Biochemist: The target is a bacterial protein listed as pantothenate synthetase, and its site combines a helical face with neighbouring strands. The binder is an antibody Fv, numbered sequentially along each chain.

Target: MRMLLNIRIPNEPFNALVRDGTAGQVVGQILEEIKPEAVYFTEQNGRRGAVLVVDIDSASSIPALAEPWFLKFNADCEVRIAMLPEDLMKAGLDKLGAKWK

Starting design: VH: QVQLVESGGGVVRPGRSLRLSCAASGFTFSSYEMNWVRQAPGKGLEWVAYIRAYSGEKYYRDSVKGRFTISRDDSKNTLYLQMNSLRTEDTAVYYCARSNYTPNEIRRRPDDKEVWGLGTTVTVSS VL: DIVMTQSPLSLSVTPGEPASISCRSSQSVSNSMGLSLVDWYLQKPGHSPQLLIYLAFLRESGVPDRFSGSGSGTEYTLKISRVEAEDVGVYYCMQNLEESRTFGQGTKLEIK

Co-folded model of the target and the binder:
């Protein structure tokens, strides 16, 4: 099941890590550990942030994905389910549309 | 699977032009940043040019600016390098390469890894 | 252009022993997000180059975990924890900061 992990990073301690040149190492360590399918660095409501695409097999996998961001960056993390086009096609929207006319 | 095939190399005299092509297959070409890298005989690697996905913004090494033009045709899944005013120091094997990341997008699936072609040889001599 | 300087230029290693290659940049290769825009390549004899490490620390898909990258600012290192016969070739660092990309001069790794 694909999910989007939305990460918002407060300015501190991140700014301190940028100033001492270690932010990239910390981010790299996290990405090597959790191995997302993709990472997008983007602004999140006025803060630095990232969106990670992850493929998980159960809800019990979520803490391992979020905890590094909580502990290293004091970040906020949100999780959203993501569907592929084929997931949506399997949902049977034509039947649902007929049923709930 | 993912494949990059360069063509258009050859032997030419200084001052002449060549157009290199890189035919791409097995992936969504339009979504990847693409590169030309060269290697002179017995020498190291040199990054020549790259072109971003979507925006099509182009970047060149200083020694080729104004002489070389990188371009892409996403409808034909083909990358190009137009080389004008060729010099003997442009003699090299030219590689086409697909990038696996940009500073804003890191792709970590096995199918998204960086891929290189086998190269095409350009020889500039009198 | 940012100059990337590799050391050593040649390295001879007994199989099973560690190896270390350093790369120094003429200026910082970290971007405003703190990412280190340094990549490492191996070119095996008779082959196209292959990416090993990107963003200084991330292993490319299929690269063995005996390869690792480290560094910050202007100093970067590729380590091989146990050299194998298949690791022979020329190693290049490359910076990918901003508009320009430049390779180091290469480090030839040989087996003793």
């Amino acid at each position: 099941m694909r999910m989007l992990l939305n990460i918002r990073i407060p300015n501190e301690p991140f700014n301190a890590l940028v100033r001492d040149g270690t932010a990239g190492q910390v981010v790299g360590q996290i990405l090597e550990e959790i191995k997302p399918e993709a990472v997008y660095f983007t602004e999140q409501n006025g803060r630095r942030g990232a969106v990670l695409v992850v493929d998980i097999d159960s809800a019990s996998s979520i803490p391992a994905l979020a905890e590094p961001w909580f502990l290293k960056f004091n970040a906020d993390c949100e999780v959203r389910i993501a569907m592929l086009p084929e997931d949506l096609m399997k949902a049977g929207l034509d039947k649902l549309g007929a049923k709930w006319k | 699977q993912v494949q990059l095939v360069e063509s258009g190399g050859g032997v030419v005299r200084p001052g002449r032009s060549l157009r290199l092509s890189c035919a791409a297959s097995g992936f969504t070409f339009s979504s990847y940043e693409m590169n030309w890298v060269r290697q002179a005989p017995g020498k190291g690697l040199e990054w020549v040019a790259y072109i971003r996905a979507y925006s099509g913004e182009k970047y060149y090494r200083d020694s080729v600016k104004g002489r070389f033009t990188i371009s892409r045709d996403d409808s034909k899944n083909t990358l190009y390098l137009q080389m004008n005013s060729l010099r003997t120091e442009d003699t090299a094997v030219y590689y086409c390469a697909r990038s696996n990341y940009t500073p804003n997008e890191i792709r970590r699936r096995p199918d998204d890894k960086e891929v290189w072609g086998l190269g095409t040889t350009v020889t500039v001599s009198s | 252009d940012i100059v990337m300087t590799q050391s050593p230029l040649s390295l001879s290693v007994t199989p099973g022993e560690p190896a270390s290659i350093s790369c120094r940049s003429s200026q910082s290769v970290s971007n405003s997000m703190g990412l280190s825009l340094v990549d490492w390549y191996l070119q095996k004899p008779g082959h196209s180059p292959q990416l090993l490490i990107y963003l200084a620390f991330l292993r490319e898909s299929g690269v063995p975990d005996r390869f690792s990258g480290s560094g910050s600012g202007t100093e970067y290192t590729l380590k091989i924890s146990r050299v194998e016969a298949e690791d022979v070739g020329v190693y290049y660092c490359m910076q990918n900061l901003e508009e320009s990309r430049t390779f180091g001069q290469g480090t030839k790794l040989e087996i003793k």

Structural biologist: Every structure and outcome here is computed, with no measurement behind it. Heavy-chain CDR-H3 lies along a target strand, making backbone hydrogen bonds to Glu37, Val39 and Phe41. Light-chain CDR-L1 also reaches target Phe41, while CDR-L2 rests on the target helix from Gly24 to Glu32.

Biochemist: The first trial puts methionine in place of heavy-chain Arg107, which grazes target Glu37 and Ala38, and tyrosine in place of light-chain Met33, which rests against target Arg48. What happens?

Structural biologist: The variant is predicted to bind worse, so the starting design remains the current lead. No reliable pose emerges to show which edit is responsible.

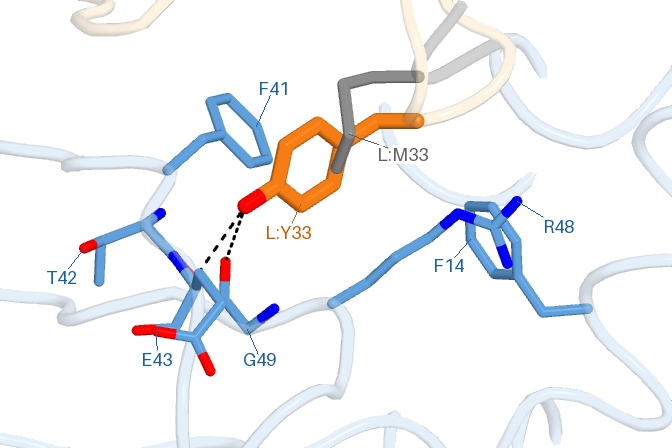
Tyrosine (orange) in place of light-chain Met33 (gray), with target residues including Phe41 and Arg48 in blue. Each close-up shows one of several predicted models, with close polar atoms joined by dashes; the text follows the consensus of the predictions, so the two can differ.

Biochemist: What about leucine in place of heavy-chain Glu105, which touches and hydrogen-bonds to target Tyr40, with alanine in place of light-chain Phe57, which covers target Gly24 and Gln25?

Structural biologist: That comes out behind in the prediction and is dropped. Its placement is uncertain, though alanine may leave too little side chain against the helix.

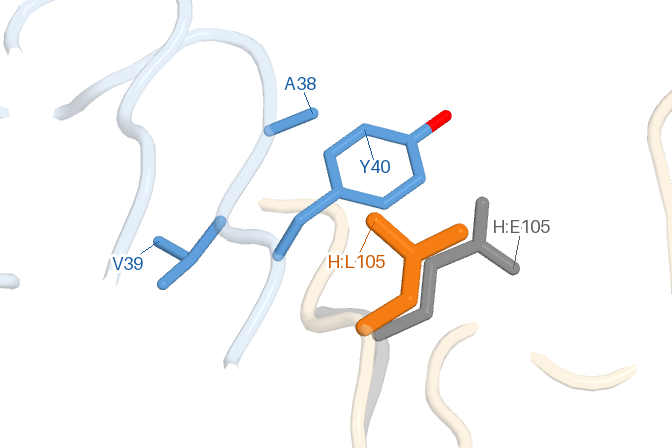
Leucine in place of heavy-chain Glu105, near target Tyr40.

Biochemist: Next is alanine in place of light-chain Gly34, whose backbone bonds to target Gly24, and methionine in place of that same light-chain Phe57.

Structural biologist: This is predicted to bind better and becomes the current lead. Light-chain Ala34 meets target Phe14 and Ala23, light-chain Met57 lies along target Gln25, Gly28 and Gln29, and light-chain Met33 gains target Ile9 and Phe41. An added methyl and a flexible chain plausibly fit the helices more closely, but their contributions cannot be separated.

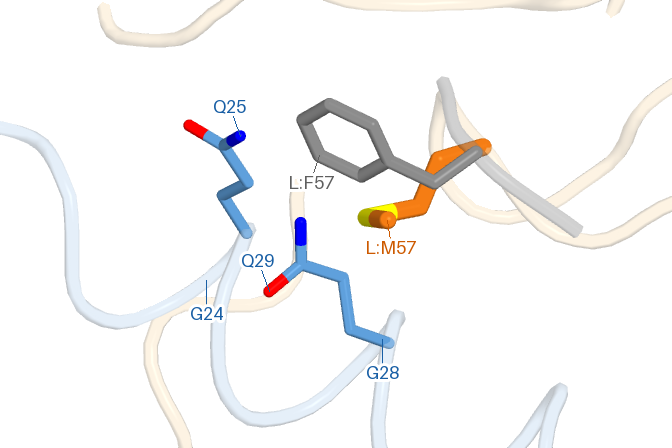
Methionine in place of light-chain Phe57, beside target Gln25, Gly28 and Gln29.

Biochemist: And threonine in place of heavy-chain Asn104, with lysine in place of light-chain Arg59? The old residues bond through their backbones to target Phe41 and Glu32, respectively.

Structural biologist: The pair is predicted to be roughly neutral and is not kept. Both bonds persist, probably because neither requires a particular side chain.

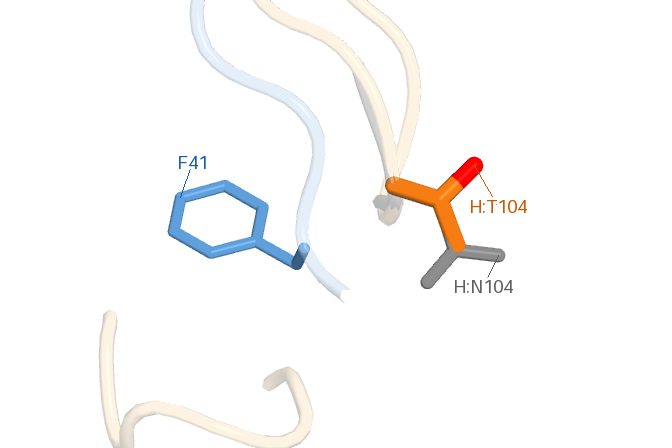
Threonine in place of heavy-chain Asn104, beside target Phe41.

Biochemist: Now isoleucine in place of heavy-chain Arg108, and tyrosine in place of light-chain Met33 again. The arginine forms a salt bridge with target Glu32 and bonds to the target backbone at Leu31 and Glu37; the methionine touches target Ile9, Phe41 and Arg48.

Structural biologist: The result is far inferior by the score and is discarded. It has no dependable pose. Both trials with this tyrosine fall behind, which casts suspicion on the ring without isolating it.

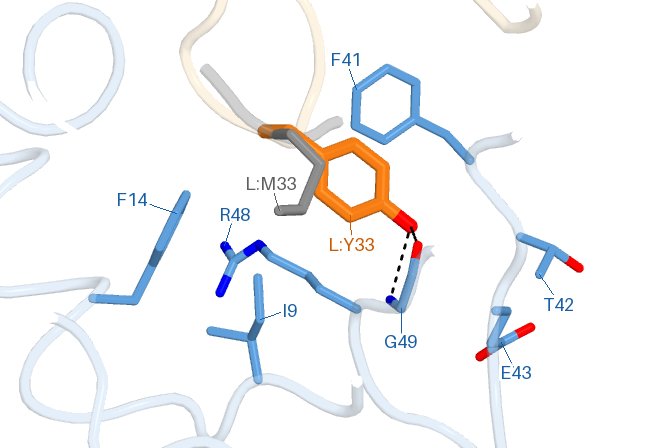
Tyrosine in place of light-chain Met33, among target Ile9, Phe14, Phe41 and Arg48.

Biochemist: How about tyrosine in place of heavy-chain Asn104 and methionine in place of heavy-chain Glu105, the partners of target Phe41 and Tyr40?

Structural biologist: Together they are predicted to be beneficial, and both enter the current lead. The tyrosine keeps the backbone bond, while the methionine lies against target Tyr40 without glutamate's hydrogen bond. That ring may favor a nonpolar neighbour, which costs less to remove from water.

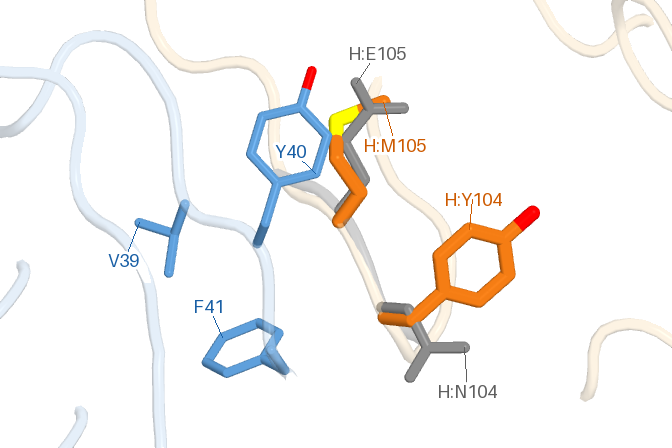
Tyrosine and methionine in place of heavy-chain Asn104 and Glu105, along target Val39, Tyr40 and Phe41.

Biochemist: Then comes asparagine in place of heavy-chain Arg109, which touches target Glu37 near the like-charged target Arg2, and tyrosine in place of light-chain Leu58, which sits on target Gly28 and Glu32.

Structural biologist: This is predicted to bind much worse, so neither stays. The pose is unresolved; tyrosine might crowd the helix, outweighing any relief of charge repulsion.

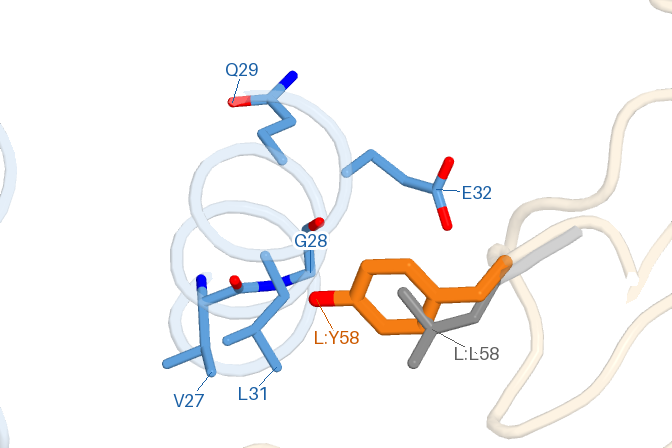
Tyrosine in place of light-chain Leu58, overlaid on the earlier design's pose near target Gly28 and Glu32.

Biochemist: What of phenylalanine in place of heavy-chain Tyr104, backbone-bonded to target Phe41, and isoleucine in place of light-chain Leu35, which contacts target Gly24, Val27 and Phe41?

Structural biologist: They come out far behind in the prediction and are set aside. Without a trustworthy pose, I can only suggest that the missing hydroxyl or the branch nearer the backbone matters.

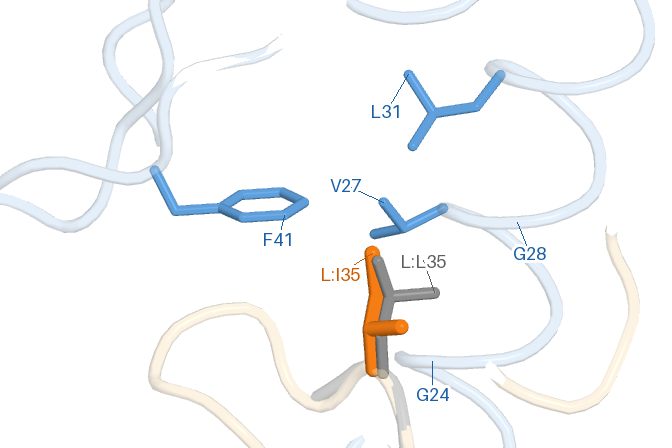
Isoleucine in place of light-chain Leu35, near target Gly24, Val27 and Phe41.

Biochemist: Consider phenylalanine in place of heavy-chain Ile106, which touches target Val39 and Phe41, and isoleucine in place of light-chain Ser32, which only brushes target Phe14, Phe41 and Arg48.

Structural biologist: The combination is predicted to be harmful, and the current lead stands. The phenylalanine additionally reaches target Leu31, and the isoleucine engages target Phe41, Thr42 and Arg48. However, heavy-chain Arg108 loses its bond to target Leu31, so the extra bulk may disturb its neighbours.

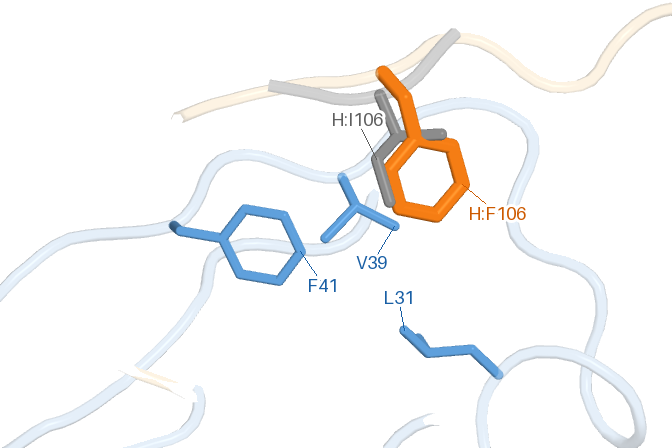
Phenylalanine in place of heavy-chain Ile106, among target Leu31, Val39 and Phe41.

Biochemist: From those same contacts, what about leucine in place of heavy-chain Ile106 and tyrosine in place of light-chain Ser32?

Structural biologist: By the score it is greatly inferior, and it is dropped. Leucine preserves the strand contacts, and tyrosine adds packing and bonds to the target backbone at Thr42 and Gly49. Light-chain Met33 loses touch with target Val27, but that hardly explains so large a fall.

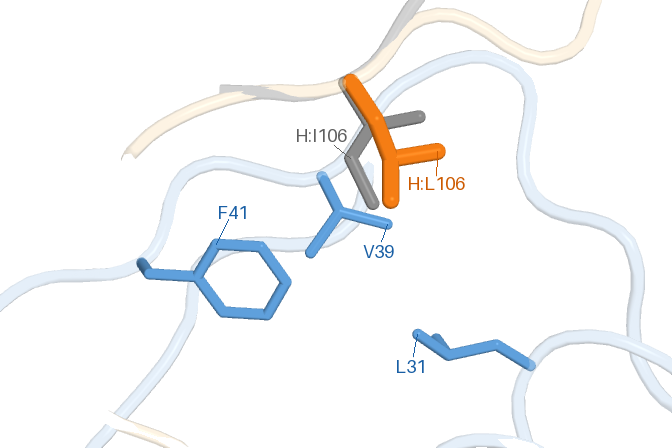
Leucine in place of heavy-chain Ile106, among target Leu31, Val39 and Phe41.

Biochemist: Another trial puts asparagine in place of heavy-chain Tyr104, beside target Phe41, and alanine in place of light-chain Met57, which spans target Gln25, Gly28 and Gln29.

Structural biologist: That is predicted to be strongly deleterious, so neither is kept. The backbone bond survives, but alanine makes no lasting target contact. Lost helix packing is a likely cause, though removing the tyrosine may contribute.

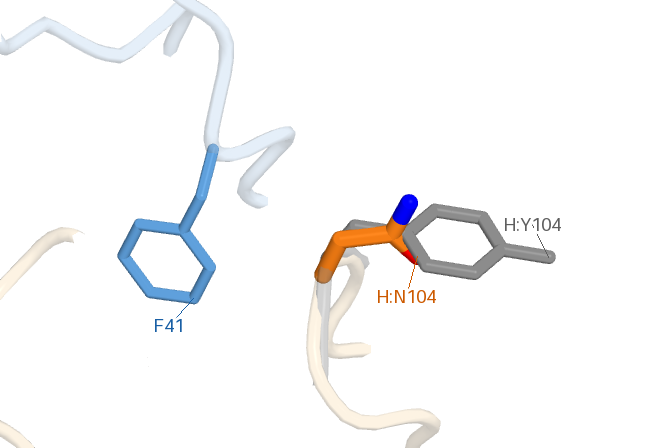
Asparagine in place of heavy-chain Tyr104, beside target Phe41.

Biochemist: And alanine in place of heavy-chain Tyr104, with glutamine in place of light-chain Leu35? Both old residues contact target Phe41, and the leucine also meets target Gly24 and Val27.

Structural biologist: The prediction puts this far behind, leaving the current lead unchanged. No convincing pose appears, but a polar amide may be poorly suited to that greasy patch.

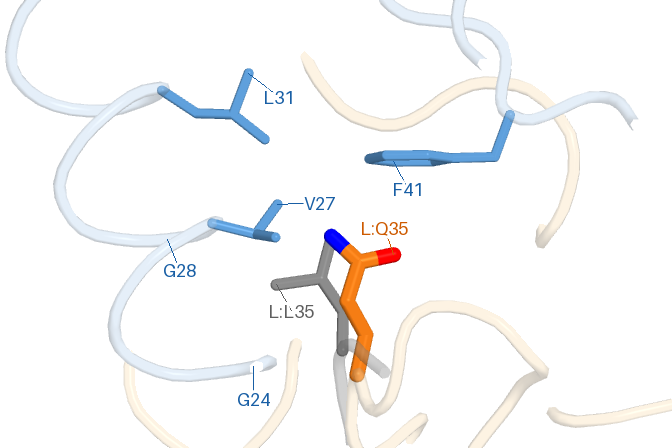
Glutamine in place of light-chain Leu35, near target Val27, Leu31 and Phe41.

Biochemist: What about methionine in place of that light-chain Leu35, plus methionine in place of heavy-chain Arg108, which pairs with target Glu32 but sits near the positive target Lys35?

Structural biologist: This comes out ahead in the prediction and becomes the current lead. Heavy-chain Met108 touches target Leu31 and Pro36, keeping the backbone bond to target Glu37. Light-chain Met35 contacts target Val27, Leu31 and Phe41. Shared nonpolar packing and less repulsion may outweigh losing the salt bridge and the packing of heavy-chain Ile106 against target Val39.

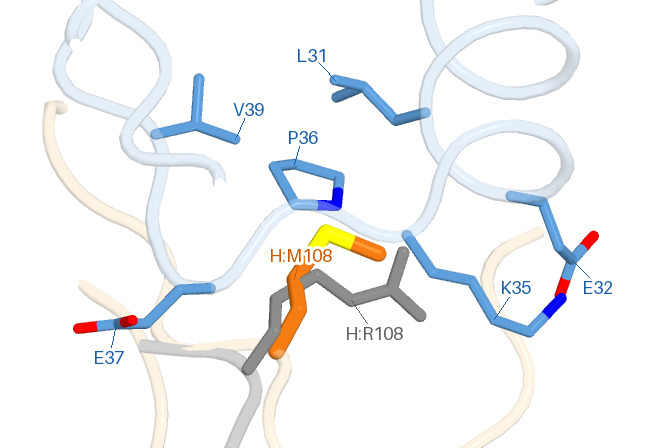
Methionine in place of heavy-chain Arg108, near target Leu31, Glu32, Lys35 and Pro36.

Biochemist: Next, tyrosine in place of heavy-chain Ile106, which bonds to target Val39 and leans on target Phe41, and isoleucine in place of heavy-chain Arg107, which skims target Glu37.

Structural biologist: These are predicted to be very harmful and are discarded. The pose is uncertain, although a ring may be too bulky here, as the earlier phenylalanine also suggests.

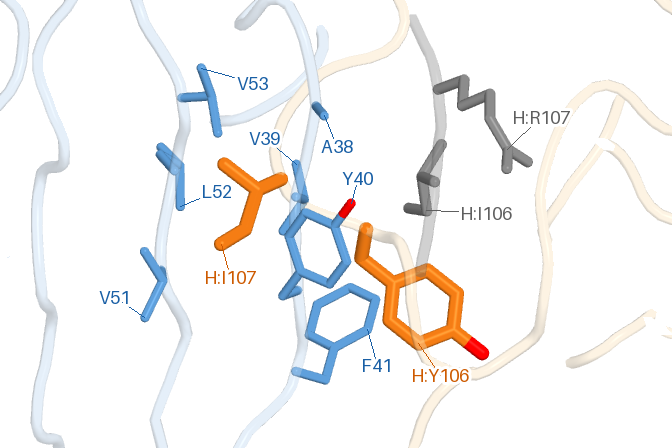
Tyrosine and isoleucine in place of heavy-chain Ile106 and Arg107, overlaid on the earlier design's pose near target Val39 and Phe41.

Biochemist: How does valine in place of heavy-chain Tyr104 fare with tyrosine in place of light-chain Asn31? The old tyrosine bonds to target Phe41, which the asparagine scarcely reaches.

Structural biologist: The variant is predicted to bind worse and is not kept. Valine retains the backbone bond, and the new tyrosine finds no steady partner. Elsewhere, light-chain Met33 and Met35 lose target Phe14 and Leu31, respectively, but other contacts form, so the cause is unclear.

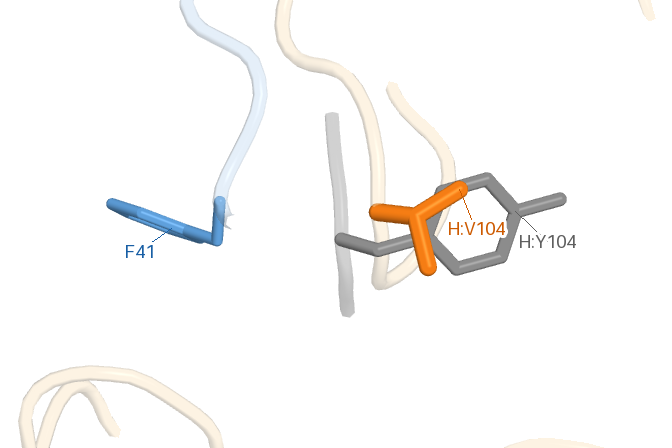
Valine in place of heavy-chain Tyr104, beside target Phe41.

Biochemist: And leucine in place of the same heavy-chain Tyr104, with leucine in place of light-chain Ala34, which nestles against target Phe14 and Ala23?

Structural biologist: That is far inferior by the score, and the current lead holds. The backbone bond to target Phe41 remains, but light-chain Leu34 touches target Val18 instead of alanine's partners, suggesting it is too large for that niche.

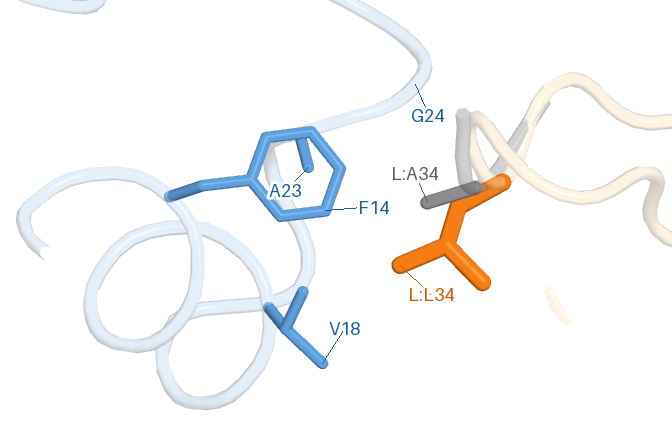
Leucine in place of light-chain Ala34, near target Phe14, Val18 and Ala23.

Biochemist: What about leucine in place of heavy-chain Ile106, at target Val39 and Phe41, and threonine in place of heavy-chain Arg107, just within reach of target Glu37?

Structural biologist: Predicted binding is much worse, so both are dropped. There is no reliable pose to interpret, but both trials with this leucine fare badly, hinting that isoleucine's shape matters.

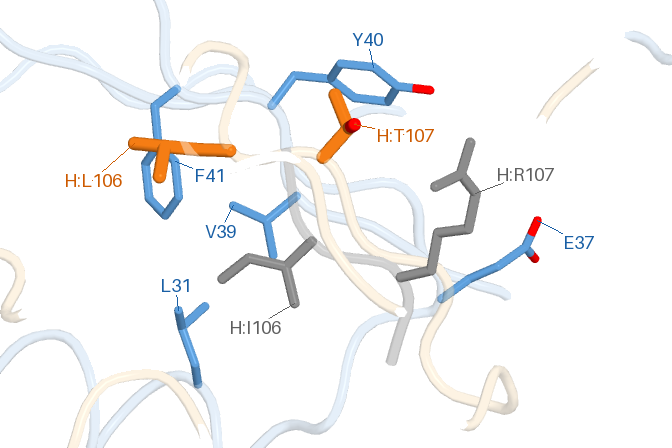
Leucine and threonine in place of heavy-chain Ile106 and Arg107, overlaid on the earlier design's pose near target Glu37, Val39 and Phe41.

Biochemist: Which design ranks highest overall?

Structural biologist: The one carrying heavy-chain Tyr104, Met105 and Met108 with light-chain Ala34, Met35 and Met57. It is predicted to bind far better than the start, with moderate confidence in the modelled interface.

Final design: VH: QVQLVESGGGVVRPGRSLRLSCAASGFTFSSYEMNWVRQAPGKGLEWVAYIRAYSGEKYYRDSVKGRFTISRDDSKNTLYLQMNSLRTEDTAVYYCARSNYTPYMIRMRPDDKEVWGLGTTVTVSS VL: DIVMTQSPLSLSVTPGEPASISCRSSQSVSNSMAMSLVDWYLQKPGHSPQLLIYLAMLRESGVPDRFSGSGSGTEYTLKISRVEAEDVGVYYCMQNLEESRTFGQGTKLEIK

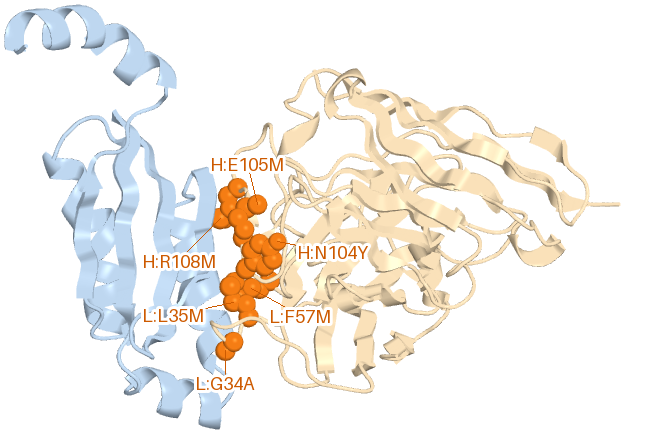
The whole final complex, with the target pale blue, the binder pale orange and side chains that differ from the start as orange spheres.

Biochemist: So what does this target want from a binder?

Structural biologist: The predictions favor backbone pairing surrounded by nonpolar packing. Heavy-chain Tyr104, Ile106 and Met108 bond to the backbone of target Phe41, Val39 and Glu37, although contacts do not explain the apparent preference for tyrosine. Flexible, uncharged side chains suit the flanks: heavy-chain Met105 on target Tyr40, and heavy-chain Met108 on target Leu31 and Pro36.

They also favor light-chain Met33 and Met35 over the hydrophobic patch around target Val27 and Phe41, with small light-chain Ala34 against target Phe14 and Ala23. Light-chain Met57 and Leu58 supply medium-sized side chains over the helix at target Gly28.

Because the edits come in pairs, the warnings are tentative. The predictions disfavor rings or leucine at heavy-chain 106, tyrosine at light-chain 33 or 58, bulk at light-chain 32 or 34, isoleucine or glutamine at light-chain 35, and alanine at light-chain 57. Fit appears to matter more than simply adding contacts.